The binder covers a mostly helical face of the chaperone HscB from Candidatus Enterovibrio escacola, where aliphatic and aromatic side chains lie among charged and polar ones.

Target sequence: MISLKGLELCDEQQMMTDHEFLLQQMELRKELEEIAESDEPNLLLFDFEKKTNSIHKELLSELADAFDDACYVAAATLVSKLKFLVKLKQEIERIEDRLLD

Starting binder sequence: SSINSNEEIKKAFEKEVKKLEKKIKDDDDDDDDDDEIIDELLDLLQSIIKALKASKKGDPELRKLLKKALKLLKKFEDS

Predicted complex (target, then binder):
């Protein structure tokens, strides 16, 4: 019986969650497109922004934990995930600008 | 030559952290600047993390800079 614990387990676990994040991002972008073409885009966008802000906050908490544990491969992946959310915020802002015109 | 490239890299990171810290304090601009500042912070974090991975056990100065950059990002998001 071998017990392998430490930094290697931390990094392997990070790789297993990346596919779930990409699927989540695809679903969020599909939802944003549906909101932009809906009957009440401003109302739905408000709730959508609350959801994306919650995801962002959770990723920041995970990043802080990864730094504390010196899990730098996981930390690099979490920063990449945060960059996806910054791009999503830019898309939300573009839609908000269109709605004001 | 007597060039200490690791020390120059750490100074460059420290300079970028201070530059971003000043940009966040001068927050008179609209939301578009906020997204660019966040993106610059994330790029800086990735660069420091890459340097930490190369150093194997984590340089204490680089870890300090990483923590400072993360603090700036959290502060900005709480506003």
């Amino acid at each position: 019986m071998i017990s392998l614990k430490g930094l290697e387990l931390c990094d392997e676990q990070q790789m297993m969650t990346d596919h779930e994040f990409l699927l989540q991002q695809m679903e969020l972008r599909k939802e944003l497109e549906e909101i932009a073409e809906s009957d009440e885009p401003n109302l739905l966008l408000f709730d959508f922004e609350k959801k994306t802000n919650s995801i962002h906050k959770e990723l920041l908490s995970e990043l802080a934990d990864a730094f504390d544990d010196a899990c730098y491969v996981a930390a690099a992946t979490l920063v990449s995930k945060l960059k996806f959310l910054v791009k999503l915020k830019q898309e939300i802002e573009r839609i908000e600008d269109r709605l004001l015109d | 030559s007597s060039i200490n490239s690791n020390e120059e890299i750490k100074k460059a990171f420290e300079k970028e952290v201070k530059k971003l810290e000043k940009k966040i304090k001068d927050d008179d601009d609209d939301d578009d600047d906020d997204d660019e500042i966040i993106d610059e912070l994330l790029d800086l974090l990735q660069s420091i993390i890459k340097a930490l991975k190369a150093s194997k056990k984590g340089d204490p100065e680089l870890r300090k800079l990483l923590k400072k950059a993360l603090k700036l990002l959290k502060k900005f998001e709480d506003s």

The binder meets this face with its second and third helices, and every substitution below is in the binder. All structures and outcomes come from computer prediction, and none has been confirmed by experiment.

## Round 1

What do L42V and Q46E do to the starting design?

Result: Predicted affinity falls sharply, with no reliable pose. In helix 2, L42 rested against target V79, L82 and K83, while Q46 hydrogen-bonded to target S80. Valine's shorter reach or glutamate's charge could be responsible.

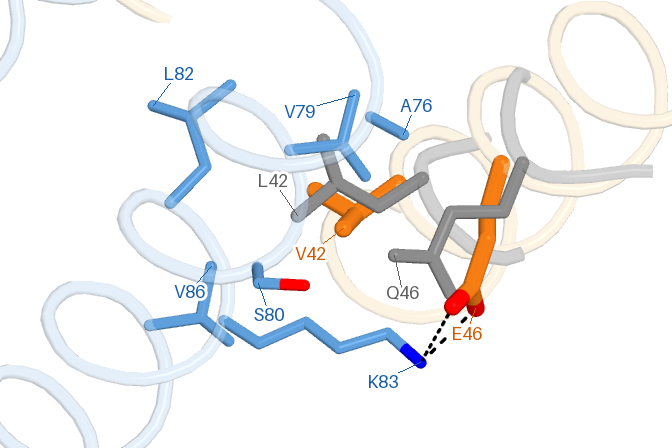
L42V and Q46E near target V79, S80, L82 and K83, with old side chains gray, new ones orange and target residues blue. These views use one predicted model apiece and draw its polar contacts as dashes; some don't hold up in repeat predictions, and the text doesn't count them.

## Round 2

How does the starting design respond to K50S and K74I?

Result: Predicted affinity rises, making this the current lead. Position 50 stays off the target, and I74 makes no lasting contact where K74 grazed target L60 and A64. The contacts do not explain the gain.

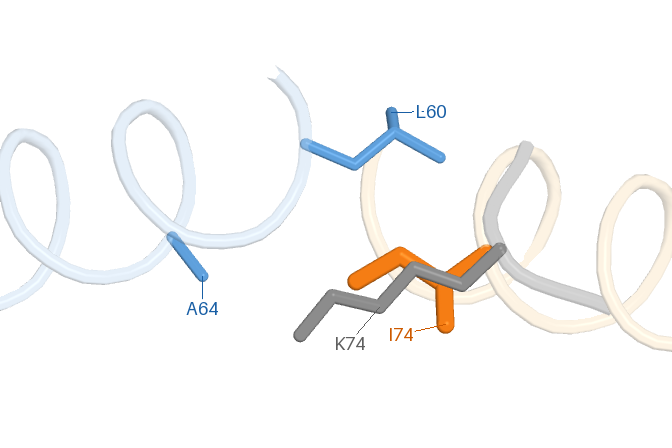
K74I beside target L60 and A64.

## Round 3

What follows from L42D with K53W?

Result: There is a large fall in predicted affinity, and the binder cannot be placed confidently. Aspartate would put a charge against target V79 and L82, a plausible cost, although tryptophan also replaces a lysine that lay against target Y72.

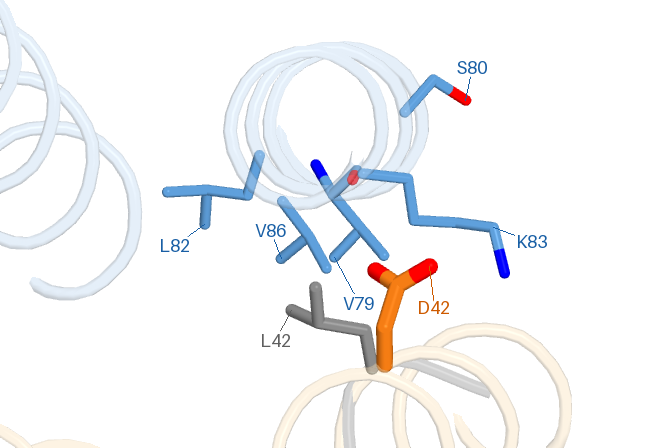
L42D, laid onto the earlier design's pose, near target V79, L82 and K83.

## Round 4

How do L52A and L66K fare?

Result: Predicted affinity falls steeply, leaving no dependable pose. L52 touched target Y72, and L66, in helix 3, touched target F67. Introducing a charge beside these rings may be costly, but the two substitutions cannot be separated.

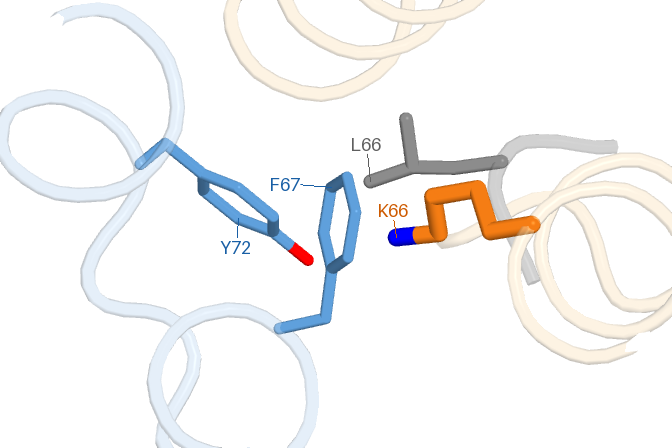
L66K near target F67 and Y72.

## Round 5

What about K56G with L66Y?

Result: The pair raises predicted affinity and becomes the current lead. Y66 reaches target Y72 as well as F67, and binder R63 gains hydrogen bonds to Y72 and the F67 backbone. These may help, as may glycine's flexibility in the loop, though position 56 stays off the target.

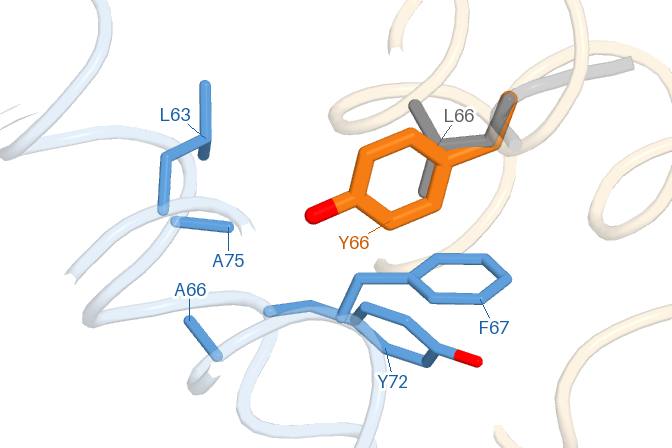
L66Y beside target F67 and Y72.

## Round 6

What happens with L45W and R63Y?

Result: Predicted affinity falls a long way, and no trustworthy pose emerges. L45 only brushed target L63 and V79, but tryptophan may be too bulky there. Tyrosine is also unlikely to reproduce R63's hydrogen bonds to target F67 and Y72.

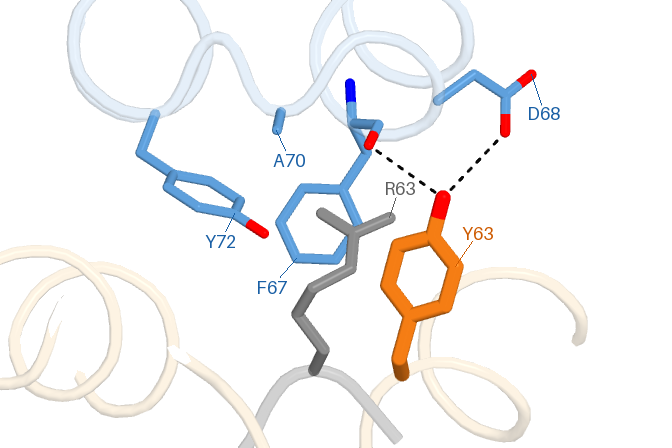
R63Y near target F67, D68 and Y72.

## Round 7

What is the effect of R63W with Y66K?

Result: Predicted affinity falls heavily. W63 keeps a hydrogen bond to target Y72 but loses the F67 backbone, while K66 touches F67 without reaching Y72. Lysine at 66 and an aromatic at 63 have each accompanied a large loss before, so both are suspect.

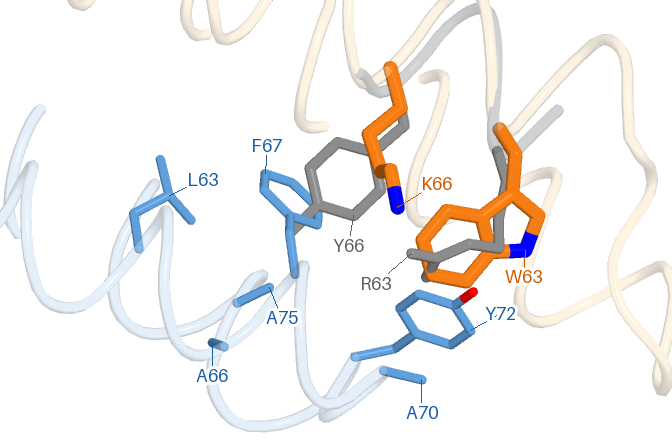
R63W and Y66K around target F67 and Y72.

## Round 8

Where do D35G and I49L take the design?

Result: Predicted affinity falls. Glycine gives up D35's salt bridge to target K89 and may loosen helix 2. L49 meets target Y72, A75 and A76 just as isoleucine did, but binder Y66 leaves Y72 and binder L70 leaves F67, suggesting shifted packing.

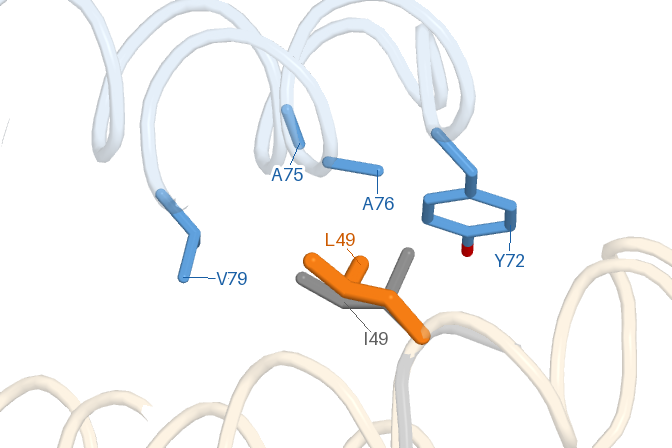
I49L against target Y72, A75 and A76.

## Round 9

How does D39E work out alongside Y66G?

Result: Predicted affinity rises, and this variant takes over as the current lead. D39 only skimmed the target, whereas the longer E39 lies against V86, salt-bridges K87 and hydrogen-bonds to Q90. G66 surrenders most of tyrosine's contact, but binder I49 and L52 now reach target F67. Either change could carry the gain, and a large side chain at 66 appears unnecessary.

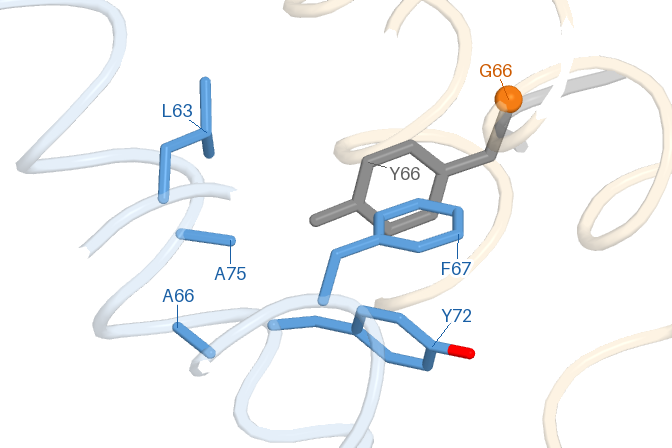
Y66G near target F67 and Y72.

## Round 10

What comes of L52Q with E77R?

Result: The pair lowers predicted affinity. Q52 hydrogen-bonds to target Y72 but loses leucine's contact with F67, and binder R63 loses its bonds to both. R77 keeps glutamate's link to target H56 and adds N53 and L60, apparently without offsetting the disturbance around the rings.

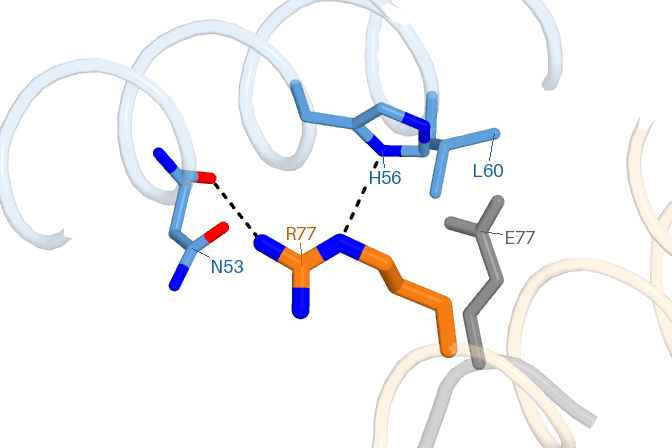
E77R near target N53, H56 and L60.

## Round 11

What do E39K and L45M bring?

Result: Predicted affinity holds about level, so the current lead stays. K39 loses glutamate's contacts with target V86, K87 and Q90, while M45 reaches target F67. The effects may cancel, or E39 may matter less than its contacts suggest.

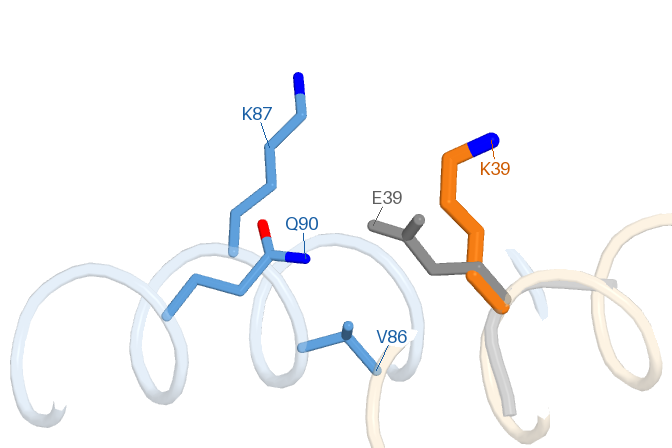
E39K near target V86, K87 and Q90.

## Round 12

How do D35F and E77S compare with the current lead?

Result: Predicted affinity is essentially unchanged, and neither is kept. F35 lies along target K89, Q90 and E93, removing a like-charge pairing with E93. S77 loses the hydrogen bond to target H56. A gain may balance a loss, or both ends of the interface may be tolerant.

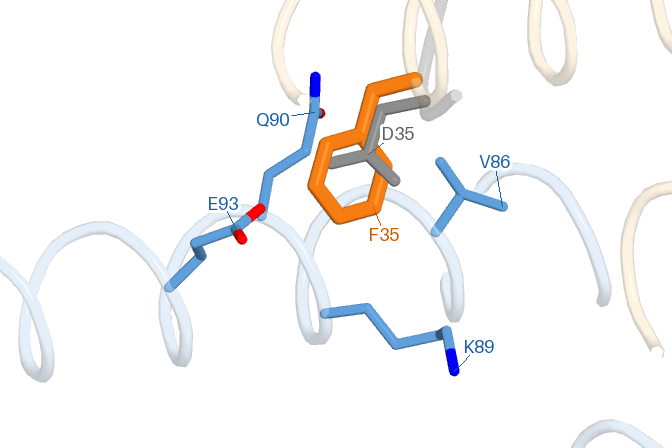
D35F beside target K89, Q90 and E93.

## Round 13

What happens when L42Q joins R63E?

Result: Predicted affinity falls. The polar Q42 retains target L82 and K83 but loses V79. E63 gives up arginine's hydrogen bonds to target F67, D68 and Y72, and binder K67 loses its salt bridge to D68. An acid may sit poorly so near that aspartate.

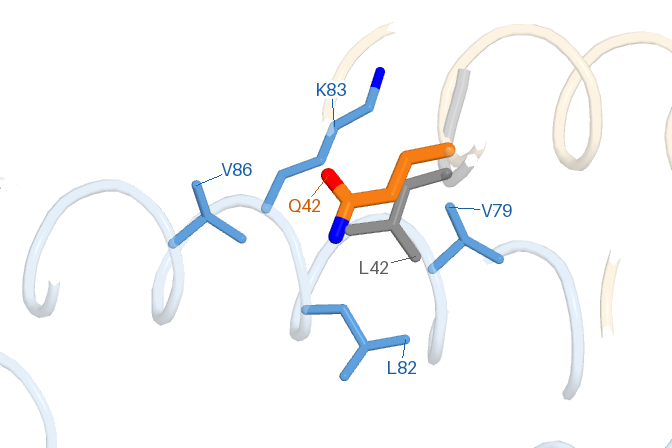
L42Q near target V79, L82 and K83.

## Round 14

What do D31K and L52G change?

Result: Predicted affinity stays about the same, and both are set aside. Position 31 remains off the target. G52 loses target F67 and scarcely meets Y72, and binder R63's hydrogen bonds disappear, but binder L45 gains F67. Leucine at 52 looks dispensable here, which casts more suspicion on L66K in round 4.

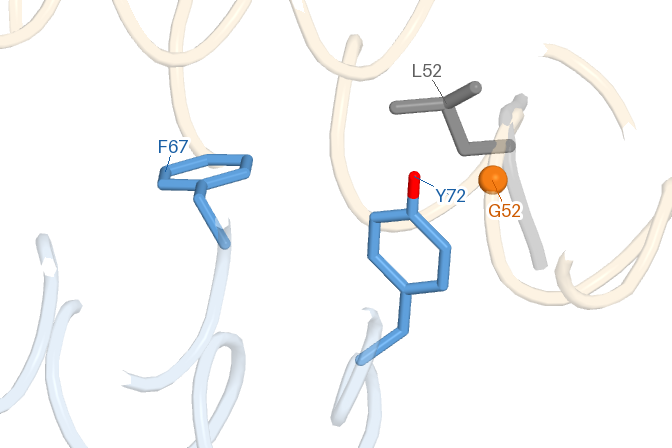
L52G near target F67 and Y72.

## Round 15

How does Q46W with R63K turn out?

Result: The current lead stands, as predicted affinity hardly moves. W46 trades a hydrogen bond to target K83 for contact with A76, keeping V79. K63 only grazes target F67 and Y72. Arginine's hydrogen bonds thus seem replaceable, perhaps because lysine preserves the charge or W46 compensates.

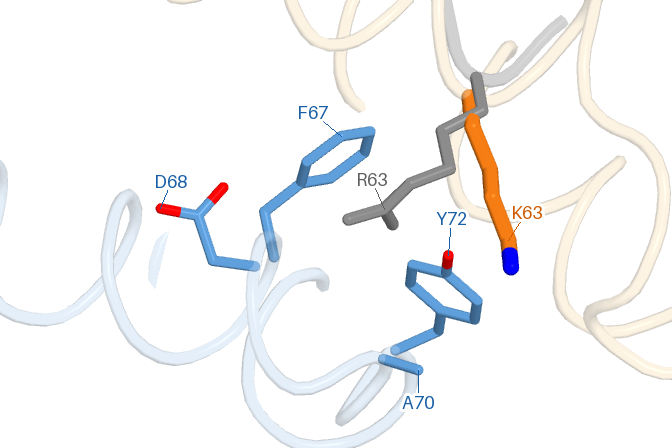
R63K near target F67, D68 and Y72.

## Round 16

What results from L42H with L70M?

Result: Predicted affinity falls. H42 keeps target V79 and K83 but loses L82, whereas M70 retains leucine's contacts with target L63, A64 and F67. This points toward position 42, without isolating it.

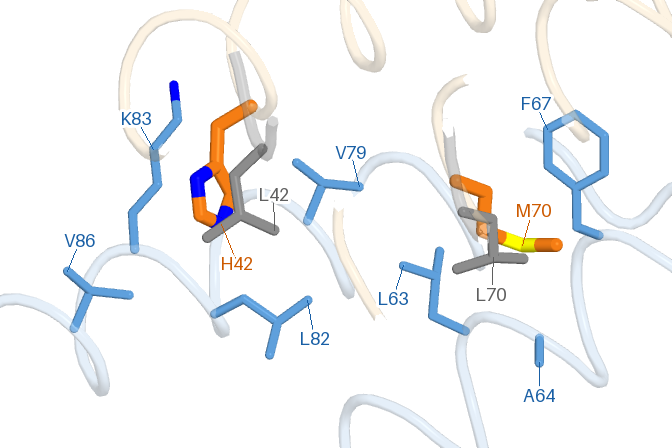
L42H and L70M near target L63, A64, F67, V79, L82 and K83.

## The final design

The best design comes from round 9 and differs from the start by D39E, K50S, K56G, L66G and K74I. Its predicted affinity is far higher, and its interface is modelled with confidence.

Final binder sequence: SSINSNEEIKKAFEKEVKKLEKKIKDDDDDDDDDDEIIEELLDLLQSIISALKASGKGDPELRKLGKKALKLLIKFEDS

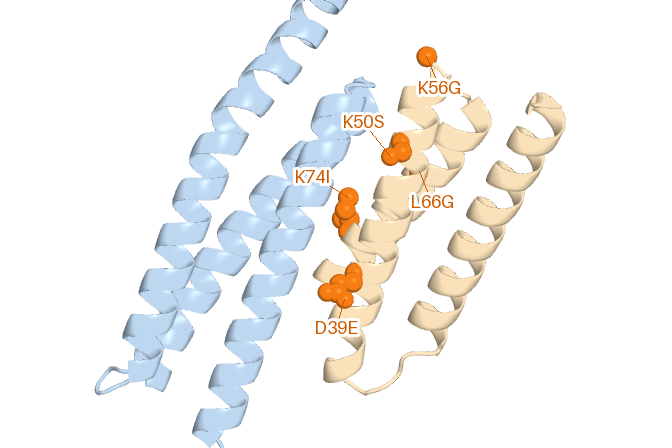
The final complex, with the target pale blue, the binder pale orange and side chains that differ from the start as orange spheres.

## What this target wants

The predictions favor nonpolar side chains along the middle of this face: binder L42 against target V79 and L82, I49 against F67, Y72, A75 and A76, and L70, L73 and I74 over the stretch from L60 to F67. Every replacement of L42 accompanies a fall in predicted affinity, though always with a second substitution.

At the edges, they favor complementary charges: binder E39 and D43 facing target K87 and K83, and binder K67 with arginine or lysine at 63 near target D68. Positions 35, 39, 45, 46, 52 and 77 each tolerate some change, and 66 accepts leucine, tyrosine or glycine.

The patterns to avoid, all inferred from paired substitutions, are shorter or polar residues at 42, aromatics or an acid at 63, lysine at 66 and possibly tryptophan at 45.